# Fitting a minibinder to an anti-sigma factor antagonist

An arginine stands out on one helix of the target, a Streptomyces anti-sigma factor antagonist, bringing a positive charge to a site rich in leucines and small side chains. A 65-residue minibinder meets this site with two helices and a loop.

Target sequence: MTAVPSVRRADDCGAWAVVILTGEVDLALAPALREIVDALIADGRARIVLDLEDVSFMDSSALGVLVYAMRQAEALGGALRLAGPCEQVRRMLELTGLDTVVQVFARVAAACDHPDL

Starting binder: SPSRNYTREDIEELEQIYRDHLRRAREVFGELEEDEELDAEGRGLYRDFRALAEFLERRIRRLKQ

Here is the predicted structure of the unmutated complex.
Amino acid sequence: MTAVPSVRRADDCGAWAVVILTGEVDLALAPALREIVDALIADGRARIVLDLEDVSFMDSSALGVLVYAMRQAEALGGALRLAGPCEQVRRMLELTGLDTVVQVFARVAAACDHPDL
Amino acid sequence: SPSRNYTREDIEELEQIYRDHLRRAREVFGELEEDEELDAEGRGLYRDFRALAEFLERRIRRLKQ
Repeated sequence: MTAVPSVRRADDCGAWAVVILTGEVDLALAPALREIVDALIADGRARIVLDLEDVSFMDSSALGVLVYAMRQAEALGGALRLAGPCEQVRRMLELTGLDTVVQVFARVAAACDHPDL
Repeated sequence: SPSRNYTREDIEELEQIYRDHLRRAREVFGELEEDEELDAEGRGLYRDFRALAEFLERRIRRLKQ
């Protein structure tokens, strides 16, 4: 059964703020995702993990918000990390080249345990 | 190891992503005039859409070079 698209905060994972995305992530969800990112940045939380394990689809509008999030985090000395993308999302990241500027991990735990030099 | 060599099929798929992105932008934002106004949420999304469109166009150009 396809989950209703959503974005929400999860418990922190070490120094990393975790945001869970679920379902099809496209223009309809983009404002909610942008809003959570803005709130994290306003609170000085610049280390952000997007948990994509339950995401079935992303389009280019979602990728636009990922770029925004990455830039906001990096402006504060942090980073955006992605965890658990499905094949469609991995393909989008590879074709666009975003996987060369954002680190991608198999699971949230791996993203949180990776050193941030 | 990462490769500079994207296949012709890869480039065609990326071009389709770009065309779909432009189509989506037109559907959502229409043909905005200079005097049209978006609220703050809309302006942020519009800017993200345009930035990604330019990014994809530049990447396609580089890959076809």

Every verdict on binding here is a prediction, with structures and outcomes alike computed rather than measured. Each round makes one change to the current lead, the best design so far, and is judged against it.

## Around the target's Arg34 and Met92

In the binder's second helix, Gly44 only grazes the target's Arg34. What comes of changing glycine 44 to asparagine?

The design ranks worse, so glycine stays. Asparagine rests more fully against Arg34, and that added contact does not explain the setback.

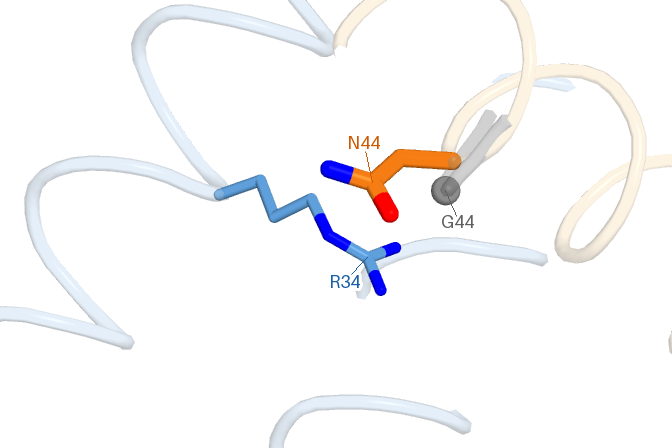
Glycine 44 to asparagine beside the target's Arg34, with the old side chain gray, the new one orange and target residues blue. In every panel, a dashed line is a polar contact in that particular model; the text follows the consensus of the predictions, so the two can differ.

On the first helix, the binder's Ile17 touches the target's Met92 and Leu95. How does isoleucine 17 to phenylalanine fare?

It ranks better and becomes the current lead. The ring keeps both partners and reaches the target's Ser60, Leu63 and Thr96, probably filling a largely nonpolar hollow more completely. Other contacts shift too, including the loss of a salt bridge between the binder's Asp10 and the target's Arg91.

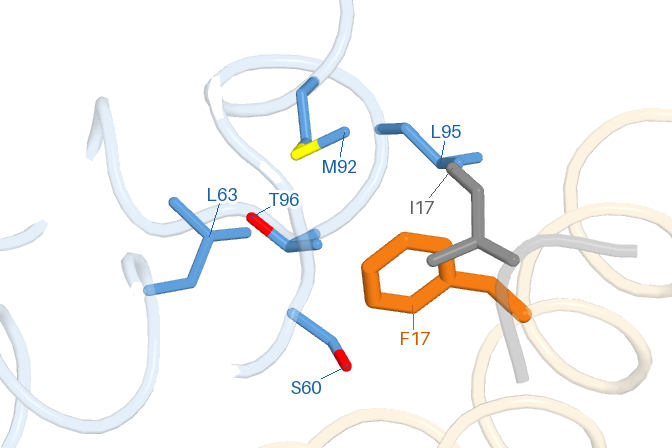
Isoleucine 17 to phenylalanine among the target's Ser60, Leu63, Met92, Leu95 and Thr96.

The binder's Asp48, on the second helix, forms a salt bridge with the target's Arg34 and lies against Gly64 and Val65. What follows from aspartate 48 to tryptophan?

The result ranks far worse. Tryptophan spreads onto the target's Ala30, Pro31 and Tyr68 as well, but the salt bridge disappears, along with some contacts elsewhere. Extra surface probably cannot repay the lost charge pairing, and the bulk may disturb neighbouring residues.

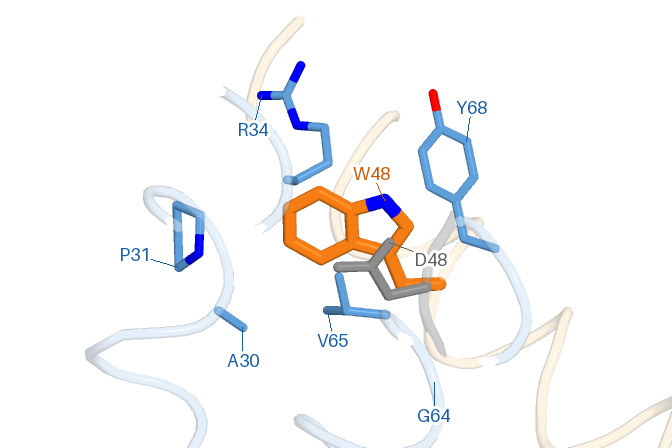
Aspartate 48 to tryptophan with the target's Ala30, Pro31, Arg34, Gly64, Val65 and Tyr68.

## Along the binder's first helix

The binder's Val28 leans on Leu27 in a target loop. Does valine 28 to isoleucine make a difference?

The ranking hardly moves, and valine stays. Isoleucine meets the same leucine, its extra carbon apparently finding nothing new.

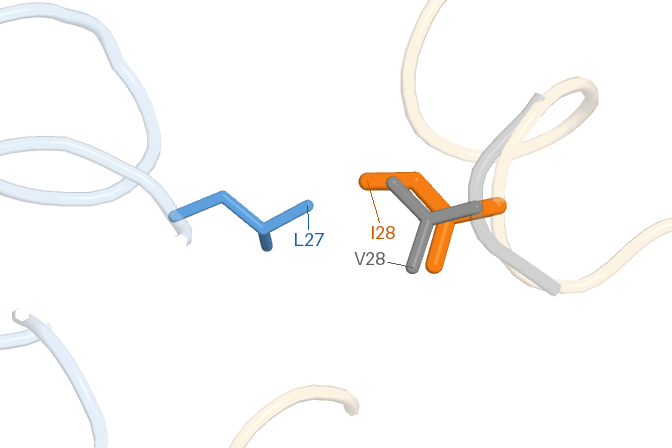
Valine 28 to isoleucine next to the target's Leu27.

The binder's Phe17 spans the target's Ser60, Leu63, Met92, Leu95 and Thr96. What is the effect of phenylalanine 17 to glutamine?

This design ranks far worse. Of those partners, glutamine keeps only Leu95, which suggests that a slim, polar amide suits this greasy hollow poorly.

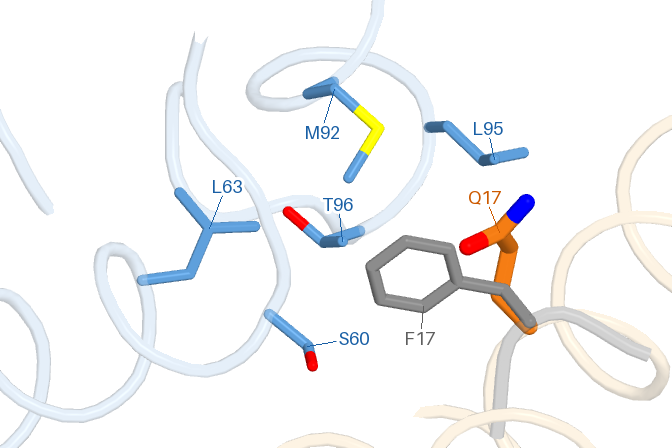
Phenylalanine 17 to glutamine among the target's Ser60, Leu63, Met92, Leu95 and Thr96.

Starting from the same ring and the same contacts, what about phenylalanine 17 to arginine?

It also ranks far worse, and phenylalanine remains. The prediction finds no reliable arrangement for the complex, so there are no new contacts to interpret. The cost of burying a charge among nonpolar groups is a plausible cause.

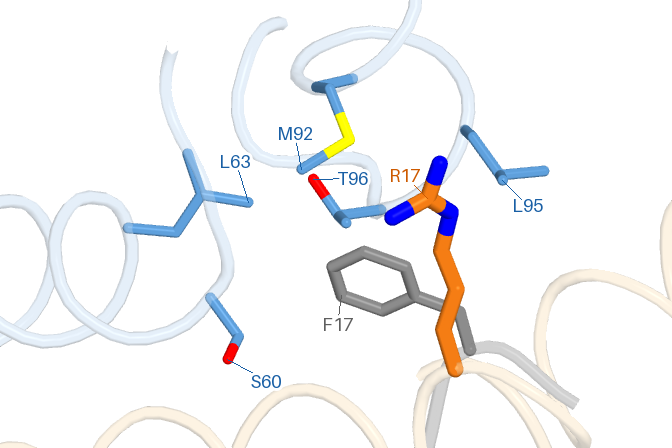
Phenylalanine 17 to arginine, with the target's Ser60, Leu63, Met92, Leu95 and Thr96.

## Near the target's Gly97 and Arg71

Late in the second helix, the binder's Arg59 hydrogen-bonds to the backbone of the target's Thr96 and touches Gly97. Where does arginine 59 to histidine leave the design?

It ranks about level and is not adopted. Histidine sits against Thr96 and Gly97, perhaps offsetting the missing hydrogen bond.

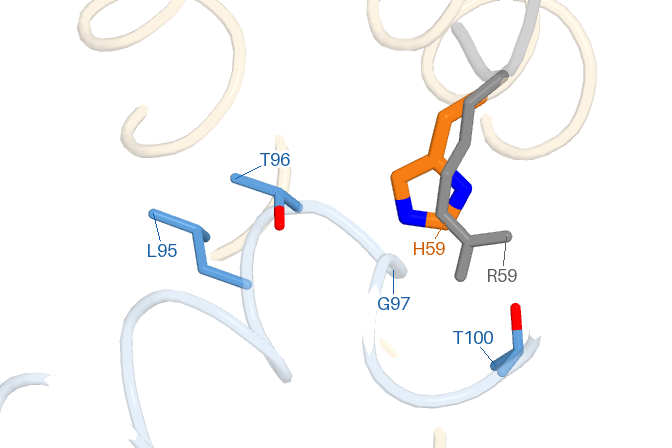
Arginine 59 to histidine near the target's Leu95, Thr96, Gly97 and Thr100.

Next door, the binder's Arg58 lies close to another positive charge, the target's Arg71. How does arginine 58 to alanine compare?

The two rank about the same, so the current lead stands. Alanine has no lasting contact with the target, and any repulsion it relieves seems to matter little.

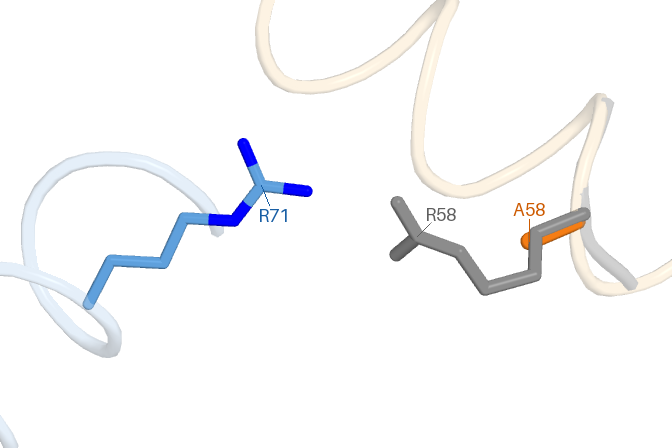
Arginine 58 to alanine opposite the target's Arg71.

With the binder's Arg59 still bonded to the target's Thr96 backbone and touching Gly97, what does arginine 59 to leucine do?

The ranking is essentially unchanged, and arginine stays. Leucine lies against Thr96 without the hydrogen bond, again suggesting an even trade in this design.

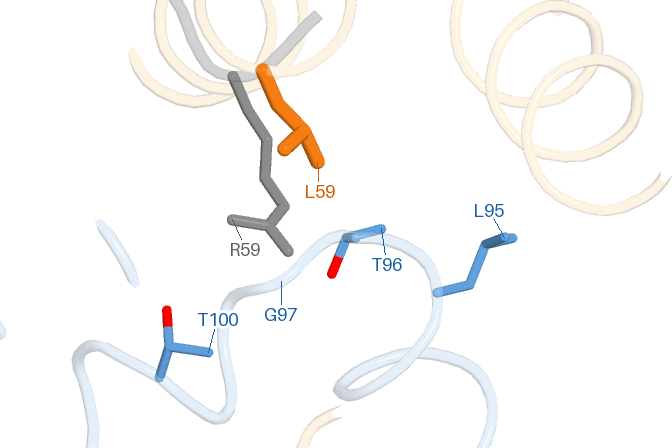
Arginine 59 to leucine near the target's Leu95, Thr96, Gly97 and Thr100.

## Between the target's Leu95 and Asp59

The binder's Leu14, on the first helix, nestles against the target's Leu95. What happens with leucine 14 to lysine?

The design ranks far worse. Lysine hydrogen-bonds to the backbone of the target's Glu94, while the binder's Tyr6 loses its own bond there and Phe17 parts from the target's Leu63. The charged side chain seems to unsettle its neighbours as well as giving up a nonpolar contact.

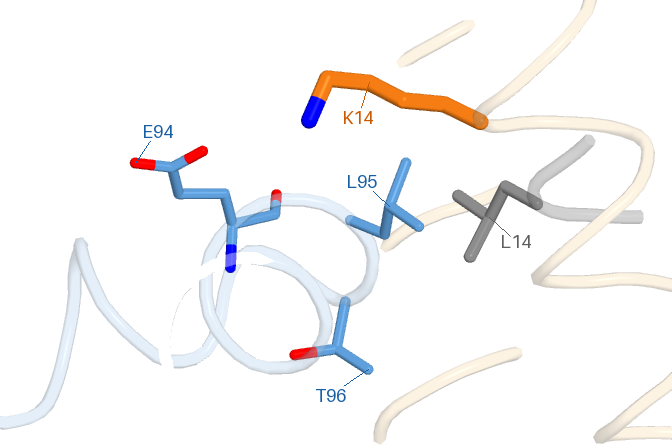
Leucine 14 to lysine by the target's Glu94, Leu95 and Thr96.

Farther along that helix, the binder's Arg24 makes a salt bridge with the target's Asp59. Does arginine 24 to lysine alter the ranking?

Not appreciably, and arginine is retained. Lysine forms the same bridge, so either positive group appears to serve.

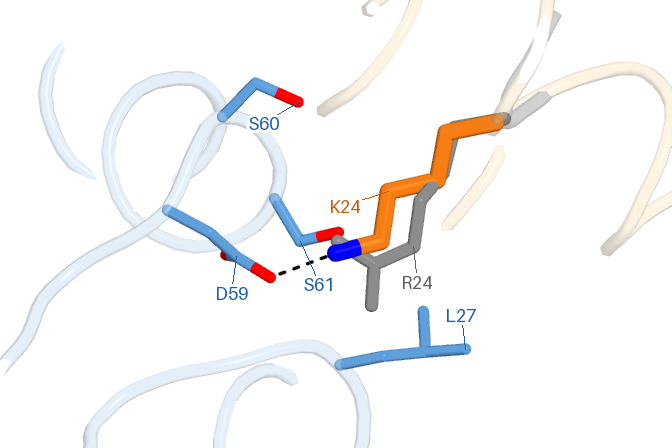
Arginine 24 to lysine with the target's Leu27, Asp59, Ser60 and Ser61.

The binder's Phe17 reaches from the target's Ser60 and Leu63 across to Met92, Leu95 and Thr96. How does phenylalanine 17 to leucine turn out?

It ranks worse, though by less than glutamine or arginine. Leucine touches only Met92. Being nonpolar probably helps here, but the hollow seems to need the ring's reach too.

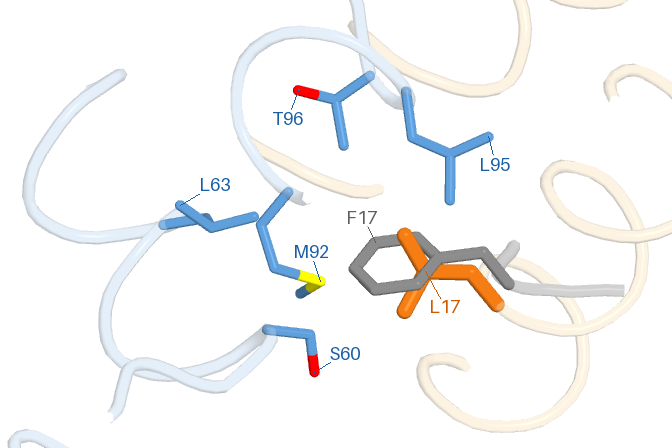
Phenylalanine 17 to leucine among the target's Ser60, Leu63, Met92, Leu95 and Thr96.

One helical turn earlier, the binder's Glu13 lies along the target's Leu95. What results from glutamate 13 to valine?

Valine ranks worse and is dropped. It still touches Leu95, so its own contacts offer no explanation. The distant contact between the binder's Val28 and the target's Leu27 lapses, and valine's weaker preference for helices may play a part.

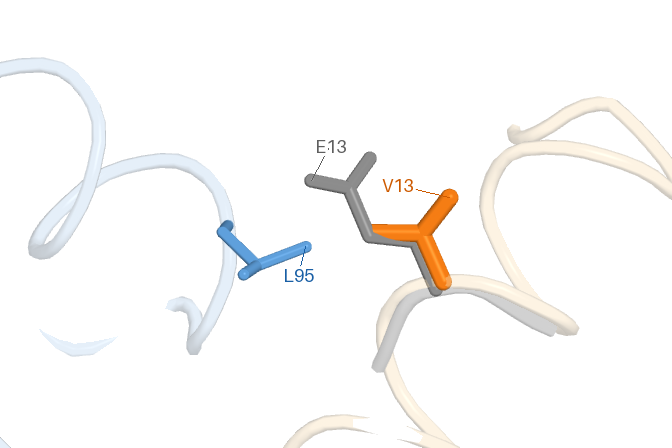
Glutamate 13 to valine against the target's Leu95.

The binder's Leu14 also adjoins the target's Leu95. What about leucine 14 to phenylalanine?

This ranks far worse, leaving leucine in place. The ring meets the target's Leu95 and Thr96, but as with lysine, the binder's Tyr6 and Phe17 lose the target's Glu94 and Leu63, respectively. Both replacements may disrupt a fit that leucine allows.

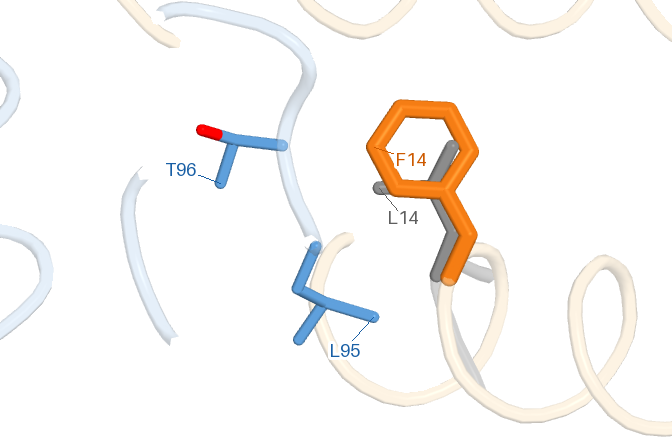
Leucine 14 to phenylalanine by the target's Leu95 and Thr96.

## Around the target's Thr96 and Leu98

On the second helix, the binder's Phe55 covers the target's Gly97, Leu98 and Val101. How does phenylalanine 55 to tryptophan compare?

Tryptophan ranks better and joins the current lead. It preserves those contacts and adds a hydrogen bond to the backbone of the target's Thr96. Its ring NH, which phenylalanine lacks, is a likely reason, though the salt bridge from the binder's Asp10 to the target's Arg91 also returns.

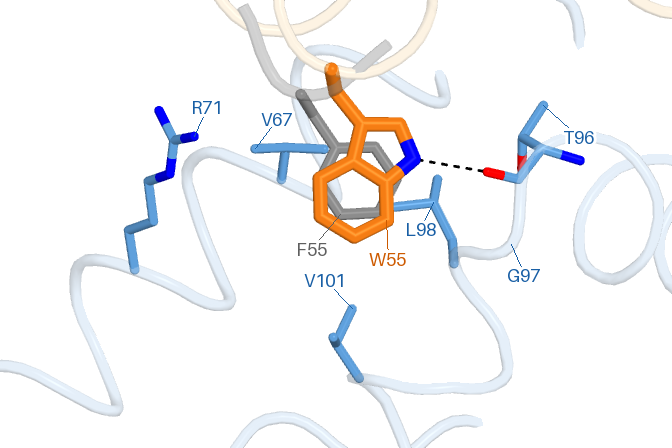
Phenylalanine 55 to tryptophan with the target's Val67, Arg71, Thr96, Gly97, Leu98 and Val101.

The binder's Arg59 now touches the target's Thr96 and Gly97 without a hydrogen bond. What does arginine 59 to leucine do in this setting?

Here it ranks better and is carried forward. Leucine rests on Thr96, while the binder's Tyr6 gains a hydrogen bond to the target's Leu95 backbone. The same change was neutral earlier; with the binder's Trp55 now bonding to Thr96, replacing arginine may no longer cost anything.

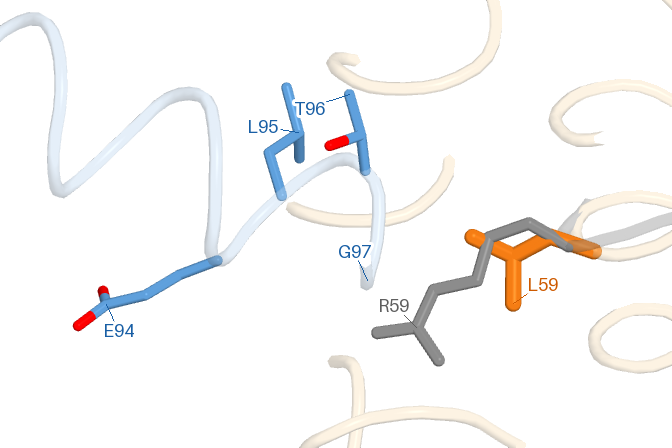
Arginine 59 to leucine near the target's Glu94, Leu95, Thr96 and Gly97.

## At the target's Arg91 and Arg34

In the binder's opening loop, Arg4 sits near the like charge of the target's Arg91. What comes of arginine 4 to lysine?

The ranking holds roughly steady, so arginine stays. Lysine bonds to the target's Glu94 backbone and pairs with Asp99, but such links from a possibly mobile loop may be worth little.

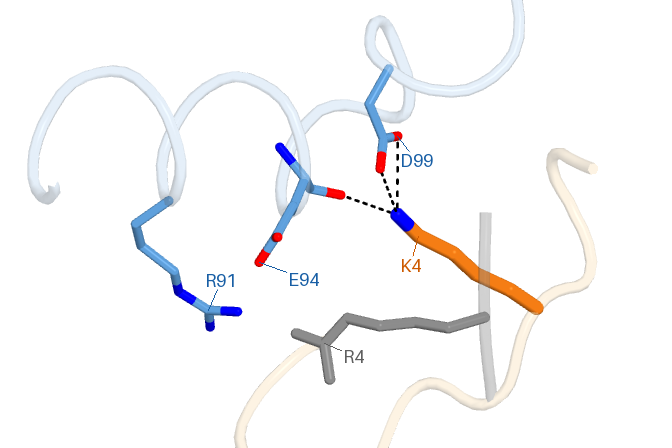
Arginine 4 to lysine with the target's Arg91, Glu94 and Asp99.

The backbone of the binder's Gly44 now hydrogen-bonds to the target's Arg34. How does glycine 44 to asparagine fare in the current lead?

It ranks about the same and is not kept. Asparagine both touches and hydrogen-bonds to Arg34. That bond, absent in the first round, may offset whatever the side chain costs.

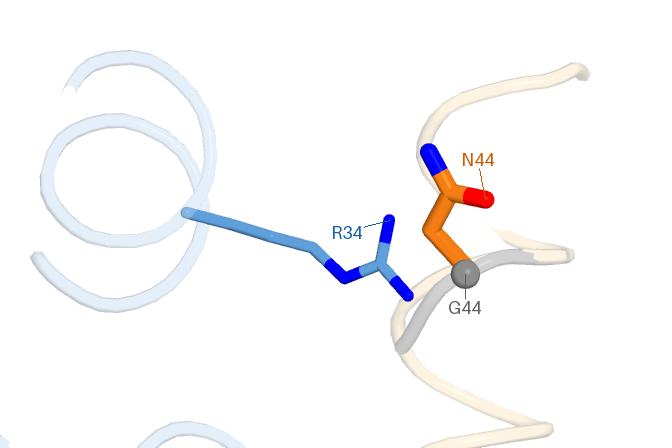
Glycine 44 to asparagine beside the target's Arg34.

## The whole interface

The best design overall combines isoleucine 17 to phenylalanine, phenylalanine 55 to tryptophan and arginine 59 to leucine. It ranks far better than the start, and its interface is predicted with confidence.

Final binder: SPSRNYTREDIEELEQFYRDHLRRAREVFGELEEDEELDAEGRGLYRDFRALAEWLERLIRRLKQ

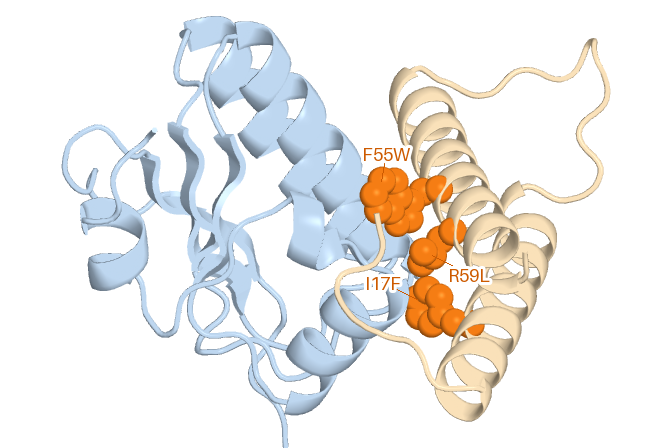
The final complex, with the target pale blue, the binder pale orange and side chains that differ from the start as orange spheres.

The predictions favor an aromatic ring at binder position 17, reaching between the target's Leu63 and Met92, with leucine beside it at 14 and glutamate rather than valine at 13. On the second helix, they favor aspartate at 48 to pair with the target's Arg34, and tryptophan at 55 to cover the target's Leu98 and Val101 while bonding to the Thr96 backbone. Once that tryptophan is present, leucine is preferred to arginine at 59.

Binder positions 4, 24, 28 and 58 tolerate the replacements tried, while asparagine at 44 offers nothing over glycine. The predictions argue against a polar, charged or smaller side chain at 17, lysine or phenylalanine at 14, and trading the charge at 48 for bulk.